# Reading a nanobody interface on a plant AMPK glycogen-binding domain

The starting design is a 119-residue nanobody set against an AMP-activated protein kinase glycogen-binding domain-containing protein from flowering plants (Mesangiospermae).

Target, possibly one domain of the protein: MAECVQVMGSFDGWTQGEEMSPEYSGDYARFSTILKLRPGRYEIKFLVDGEWQLSPELPTVGEGMMKNNLLVVE

Starting nanobody: QVQLAETGGGLVQPGGARTLSCAASESVSSIPRMGWYRQAPGKPRELVAEIFRSGITRYGDSLKGRFTISRDNAANTVNLQMNNLAPEDTALYYCNAVIYIYPQSIEYWGQGTQVTVSS

Here is the predicted structure of the unmutated complex.
């Protein structure tokens, strides 16, 4: 079970990111945060207990280590 | 580049206590992850404890309760308090820091400090 999740992305130039808040249910946790972004296309990727991961819930772009989730803000 | 320097090792009686300190060349409050690992002769290096910038801590199996990791921003150190030490805790203890530089993570290690628990 993940304990520390952070979202990183193009929204700040991949520098700081945003720590995500857990919501626990038994042995399961969902992580969430609110990003206040102008409309546009962003690339994001997650650090899950210090390891870079993609979310299966979002589309992806790119290849290899540069493969990221796509976040479109309307 | 992060430079790490461990202090606090030495000879300890069984049942004793000891605090290890890791001084960092960068602000410990801004380093995403720091931790302590140990390696005894003939064994693989193993996680002892780690602390994330958020303050979340994780421990190696069966070490929580005896060992406590903490961050001291004023001293710019990450500390490991070890209690009720036993001969099996004898090892070289290493400080570790991880910096995230998209798309990778960069690890830095200290030279280690020896803790020896005598009989």
């Amino acid at each position: 079970m993940a304990e520390c999740v952070q979202v990183m992305g193009s929204f700040d130039g991949w520098t700081q990111g945003e720590e995500m808040s857990p919501e626990y249910s038994g042995d399961y946790a969902r992580f969430s945060t609110i990003l206040k972004l102008r409309p546009g296309r962003y690339e994001i990727k997650f650090l899950v207990d210090g390891e870079w991961q993609l979310s299966p819930e979002l589309p992806t772009v790119g290849e290899g280590m540069m493969k990221n989730n796509l976040l479109v803000v309307e | 580049q992060v430079q790490l320097a461990e202090t606090g090792g030495g000879l300890v009686q069984p049942g004793g206590a000891r605090t290890l300190s890791c001084a960092a060349s960068e602000s410990v409050s801004s380093i995403p992850r720091m931790g302590w690992y140990r390696q005894a002769p003939g064994k693989p290096r193993e996680l002892v404890a780690e602390i994330f910038r958020s303050g979340i801590t994780r421990y190696g199996d069966s070490l929580k309760g005896r060992f406590t990791i903490s961050r001291d921003n004023a001293a710019n150190t990450v500390n490991l308090q070890m209690n009720n030490l036993a001969p099996e805790d004898t090892a070289l203890y290493y400080c570790n820091a991880v910096i995230y530089i998209y798309p990778q993570s960069i690890e830095y290690w200290g030279q280690g400090t020896q803790v020896t628990v005598s009989s």

Numbering runs sequentially along each chain, without an antibody scheme. All structures and binding outcomes here are computed predictions, not measurements.

The binder's CDR3 covers a largely hydrophobic patch. Its Y100 lies on target L47 and G50, and its Y102 sits against target W14, W52, M66 and N68, hydrogen-bonding to the last. Binder P103 rests on target M65 and M66, while binder Q104 and S105 hydrogen-bond to target W52.

CDR1 and CDR2 face a more acidic patch. Binder R33 hydrogen-bonds to the backbone of target D49, and binder F52 covers target C4 and D49. Binder S54 hydrogen-bonds to target E19, while binder I56 and R58 meet target E3.

Every substitution below is made in the binder, on the running best.

## Variant 1

How does the starting design fare with S54→D, R58→Y, Y100→W and S105→N?

Result: It ranks far worse, and the model cannot place it reliably. S54→D puts a negative charge where serine bonded to target E19, and R58→Y removes the charge that paired with target E3. Both plausibly suit an acidic surface poorly, though the two CDR3 substitutions may also contribute.

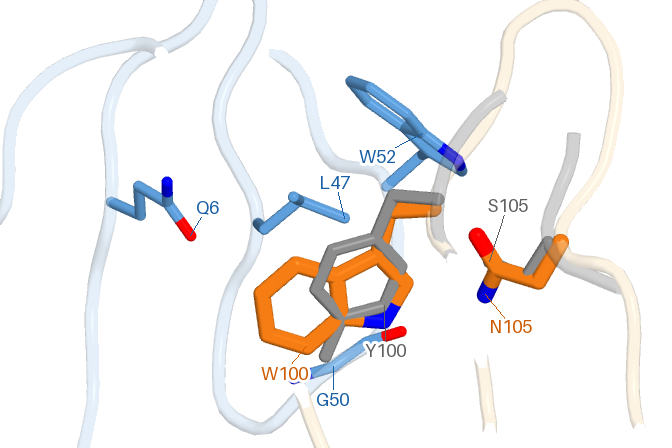
Y100→W and S105→N on the earlier pose near target L47, G50 and W52, with old side chains gray, new ones orange and target residues blue. Throughout, dashed lines are the polar contacts of just the one model drawn; the text follows the consensus of the predictions, so the two can differ.

## Variant 2

What follows from F52→Y in CDR2 and Y102→L in CDR3?

Result: The variant ranks far worse, with no dependable pose. Leucine lacks both the ring that lay against target W14 and W52 and the hydroxyl available to target N68. Tyrosine adds a polar group to the ring covering target C4 and D49. Either could be responsible.

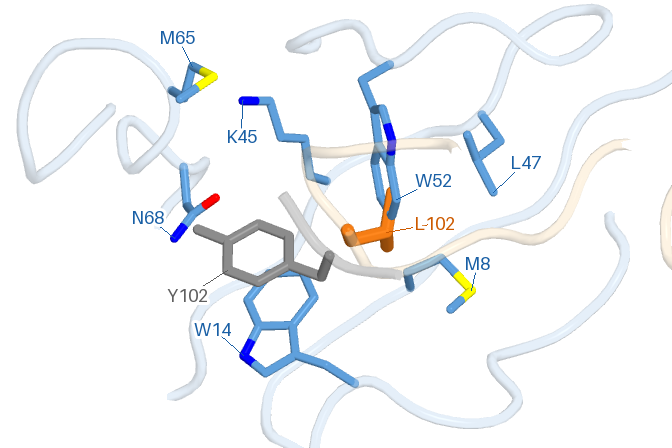
Y102→L on the earlier pose, among target W14, W52 and N68.

## Variant 3

What happens with R33→K, I101→H, Q104→G and S105→N?

Result: This combination ranks better and becomes the running best. K33 trades arginine's backbone bond to target D49 for a salt bridge with target E51. H101 makes a backbone hydrogen bond to target W52, where isoleucine had no lasting contact. N105 keeps serine's bond to that tryptophan and also reaches the backbone of target G50.

These gains seem to outweigh the losses. G104 only grazes target W52 and M65, and CDR2 lets go of target C4 and E19.

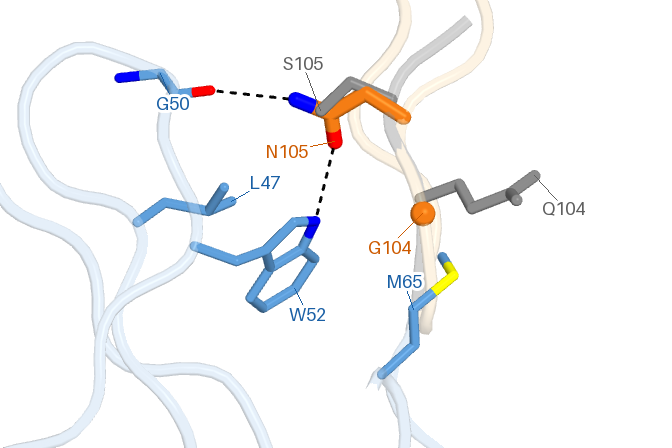
S105→N and Q104→G beside target G50, W52 and M65.

## Variant 4

How do H101→I and I106→L, both in CDR3, affect the ranking?

Result: The design ranks worse. Position 101 loses its backbone bond to target W52, while position 106 stays clear of the target with either residue. Histidine may help shape the loop, but the contacts give an incomplete explanation: binder G104 picks up a backbone bond to the same tryptophan, and CDR2 regains target C4.

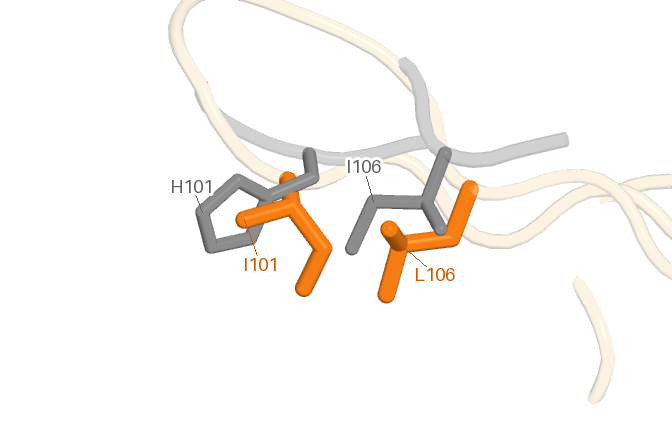
H101→I and I106→L, with no target residue near enough to draw.

## Variant 5

Where do F52→L and N105→M leave the design?

Result: It ranks far worse, and its placement becomes uncertain. Methionine cannot reproduce the hydrogen bonds that asparagine's amide offered target G50 and W52. Leucine also takes away the flat ring resting on target D49, so both halves of the interface may suffer.

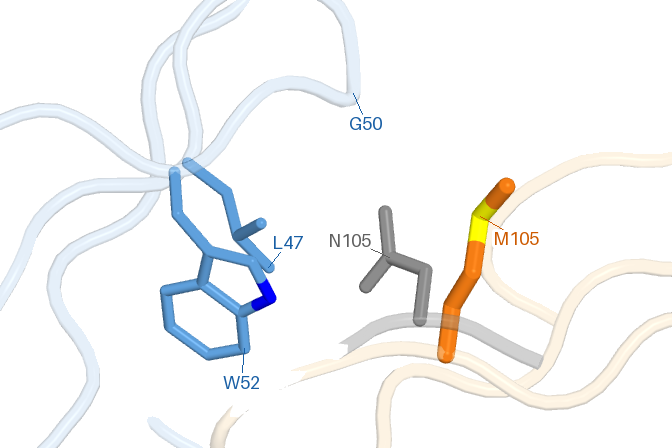
N105→M near target L47, G50 and W52.

## Variant 6

What is the effect of two tyrosines, K33→Y and F52→Y?

Result: The pair ranks far worse, without a trustworthy pose. Neutral tyrosine cannot replace lysine's salt bridge to target E51, and the two larger side chains might crowd the loop around target D49.

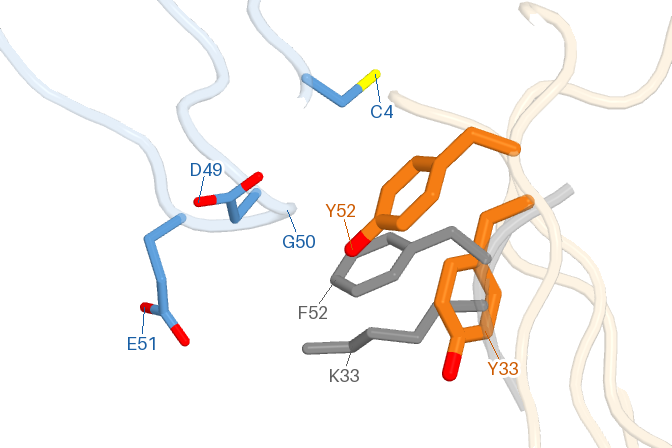
F52→Y and K33→Y near target C4, D49 and E51.

## Variant 7

How does a variant with K33→R, I56→R, G104→Q and N105→T compare?

Result: It ranks far worse, and no convincing arrangement emerges. R33 and Q104 were both accommodated in the starting design, which casts more suspicion on the other two. Threonine may be unable to link target G50 and W52 as asparagine did, and arginine may be too bulky at 56, despite the opposite charge of nearby target E3.

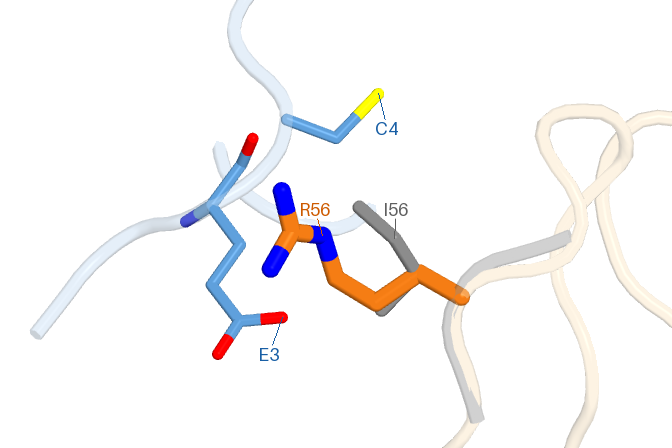
I56→R on the earlier pose, next to target E3 and C4.

## Variant 8

What comes of I56→Y together with Y102→F?

Result: This variant ranks worse. F102 keeps the packing against target W14, W52, M66 and N68 but, lacking a hydroxyl, loses the hydrogen bond to N68. Y56 touches target C4 as well as E3. The missing bond is the likelier cost, although the substitutions are not tested apart.

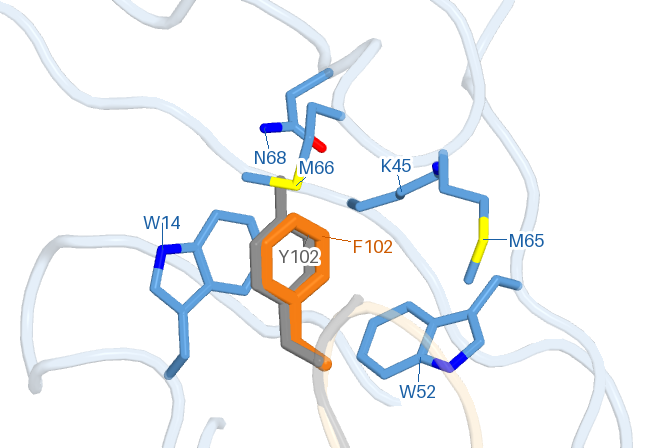
Y102→F among target W14, W52, M66 and N68.

## Variant 9

How does the binder respond to F52→L and G104→V?

Result: It ranks far worse and adopts a different pose. L52 loses phenylalanine's contact with target D49. Position 104, formerly brushing target W52 and M65, now puts valine against target T33, L35, F46 and L71. These mostly hydrophobic contacts belong to another arrangement and do not appear to compensate for leaving the original one.

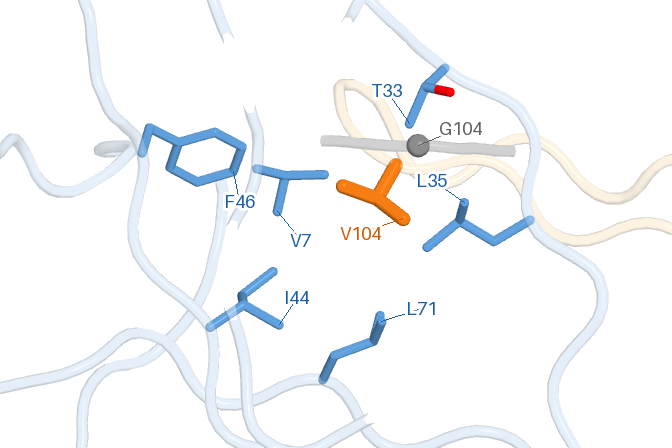
G104→V, with the old binder laid onto the new pose, near target T33, L35, F46 and L71.

## Variant 10

What do K33→R and Y100→H do?

Result: Together they rank worse. R33 gives up the salt bridge to target E51 and only skims target D49 and G50. H100 still lies on target L47 and G50, though with a smaller, more polar ring. Binder H101 also loses its bond to target W52. These changes apparently outweigh renewed CDR2 contacts with target C4 and E3.

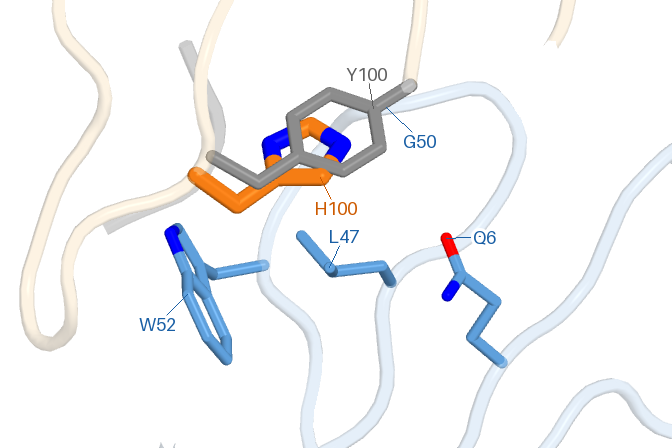
Y100→H beside target Q6, L47 and G50.

## Variant 11

How does the design rank with S54→N and G104→R?

Result: It ranks better, and both substitutions are carried forward. R104 lies against target M65, which glycine scarcely reached; arginine's long aliphatic stem can cover methionine while leaving its charge exposed to water. N54 lightly touches target E3 and C4, where serine had no stable contact, and binder F52 regains target C4. Either substitution could account for the gain.

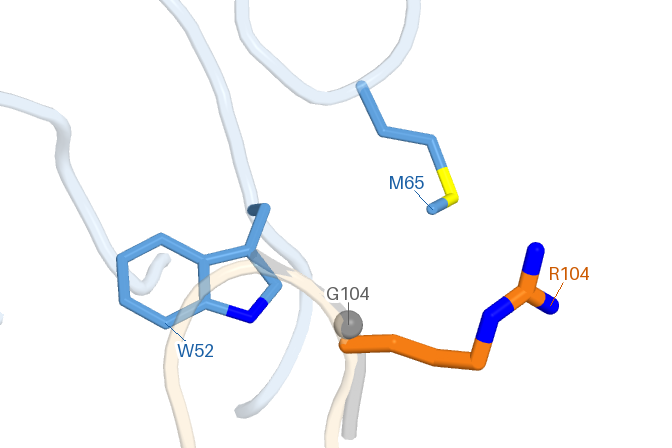
G104→R near target W52 and M65.

## Variant 12

What happens when Y100→W accompanies R104→I?

Result: The variant ranks far worse, leaving the model unsure where it sits. Tryptophan may be too broad for tyrosine's place against target Q6, L47 and G50. Short, branched isoleucine may not reach target M65 as arginine did. Added hydrophobicity is no guarantee of fit.

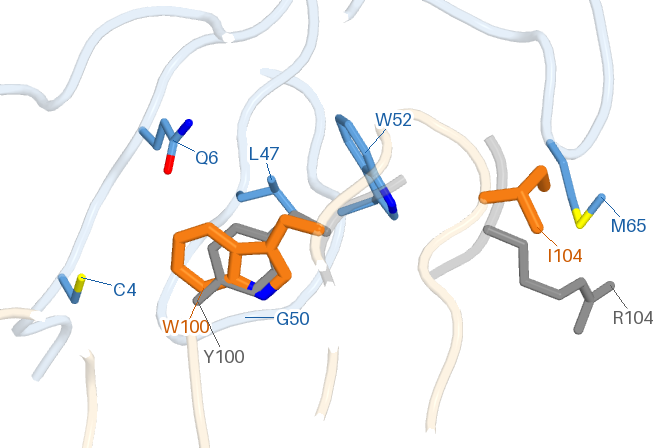
R104→I and Y100→W on the earlier pose, near target Q6, L47, G50 and M65.

## Variant 13

What is the outcome of R58→S with Y102→F?

Result: It ranks far worse, with no reliable placement. Serine cannot keep the salt bridge that R58 now makes with target D49, and phenylalanine cannot supply tyrosine's bond to target N68. Y102→F came with a milder decline in variant 8, suggesting that the charge at 58 matters, although the backgrounds differ.

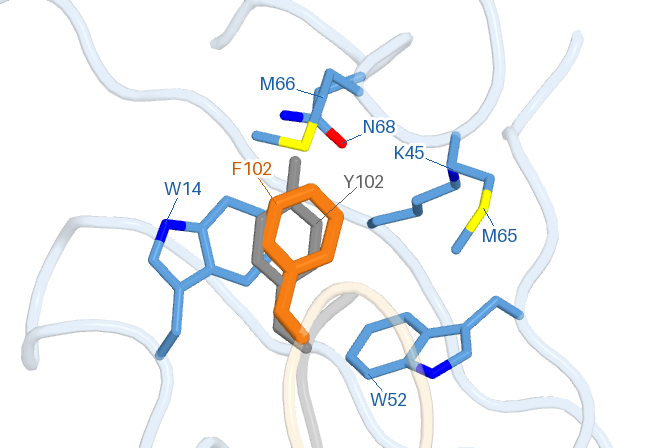
Y102→F near target W14, W52 and N68.

## Variant 14

How do F52→L, I56→L, Y100→R and Y102→T fare together?

Result: The set ranks far worse and yields no credible pose. I56→L is a conservative change beside target E3, but the others remove the rings covering target C4, L47, W14 and W52. Losing so much flat packing surface is a likely cause.

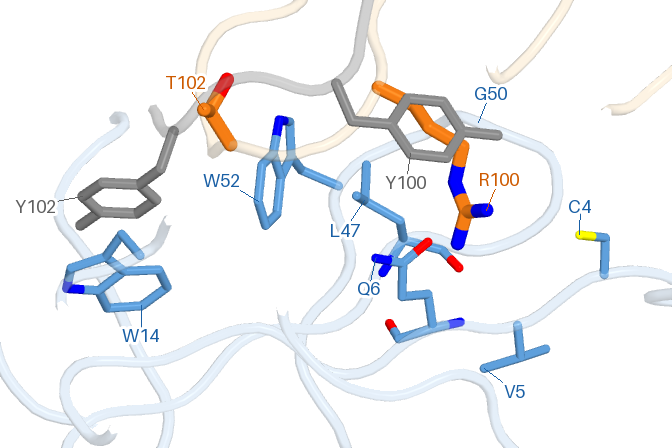
Y102→T and Y100→R on the earlier pose, near target W14, L47 and W52.

## Variant 15

What follows from I56→S and R58→K in CDR2?

Result: The design ranks better, making this the running best. K58 preserves the salt bridge with target D49 and adds packing against target E3. S56 still touches E3, and binder N54 settles onto target C4. A small polar residue beside a flexible lysine may suit this acidic edge, though neither can be credited alone.

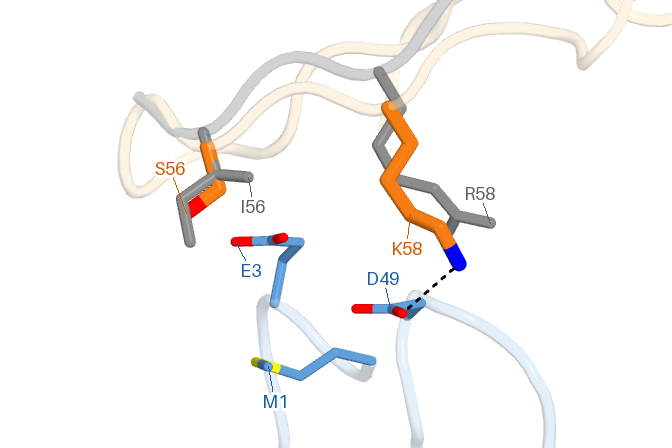
R58→K and I56→S near target M1, E3 and D49.

## Variant 16

What is the effect of S56→A, Y100→F, Y102→A and R104→H?

Result: This variant ranks far worse, and its pose is unresolved. Alanine at 102 removes the ring against target W14 and W52 along with the bond to target N68, probably the heaviest loss. The other substitutions strip hydroxyls near target E3 and L47 and shorten the reach toward target M65.

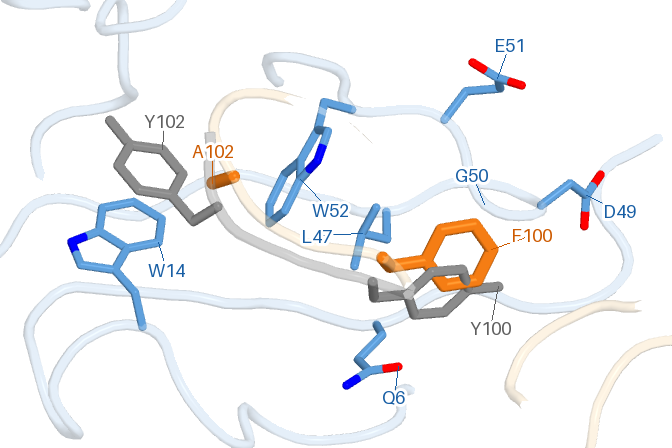
Y100→F and Y102→A on the earlier pose, near target W14, L47, G50 and W52.

## What this target wants from a binder

The best design is variant 15, which ranks far better than the start and has a confidently predicted interface. It carries R33→K, S54→N, I56→S, R58→K, I101→H, Q104→R and S105→N.

Final nanobody: QVQLAETGGGLVQPGGARTLSCAASESVSSIPKMGWYRQAPGKPRELVAEIFRNGSTKYGDSLKGRFTISRDNAANTVNLQMNNLAPEDTALYYCNAVIYHYPRNIEYWGQGTQVTVSS

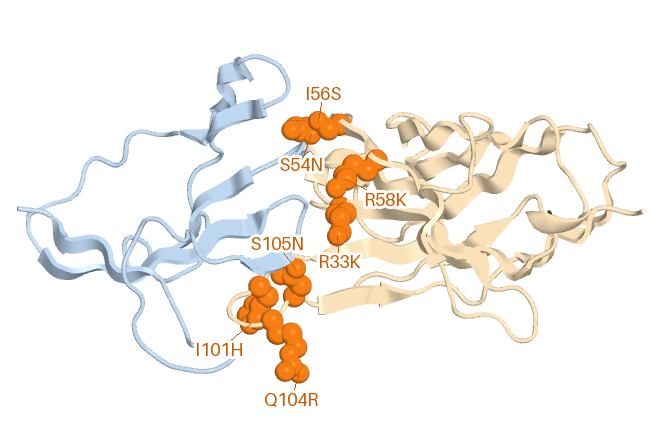
The final complex, with the target pale blue, the binder pale orange and side chains that differ from the start as orange spheres.

The predictions favor keeping three binder rings: F52 on target C4 and D49, Y100 on target L47 and G50, and Y102 against target W14 and W52, with its hydroxyl available to target N68. Every variant replacing one of them ranks worse, though always alongside other substitutions.

On the acidic side, they favor lysines at binder 33 and 58, pairing with target E51 and D49, and compact, neutral polar residues at 54 and 56. In CDR3, they favor H101 and N105 for hydrogen bonds around target W52 and G50, with the unchanged P103 and a long side chain such as R104 covering target M65.

They weigh against removing the positive charges, adding an acid at 54, enlarging 56, or placing branched hydrophobic residues at 104. Even close aromatic swaps deserve caution, since the modelled fit seems to depend on each ring's size and hydroxyl.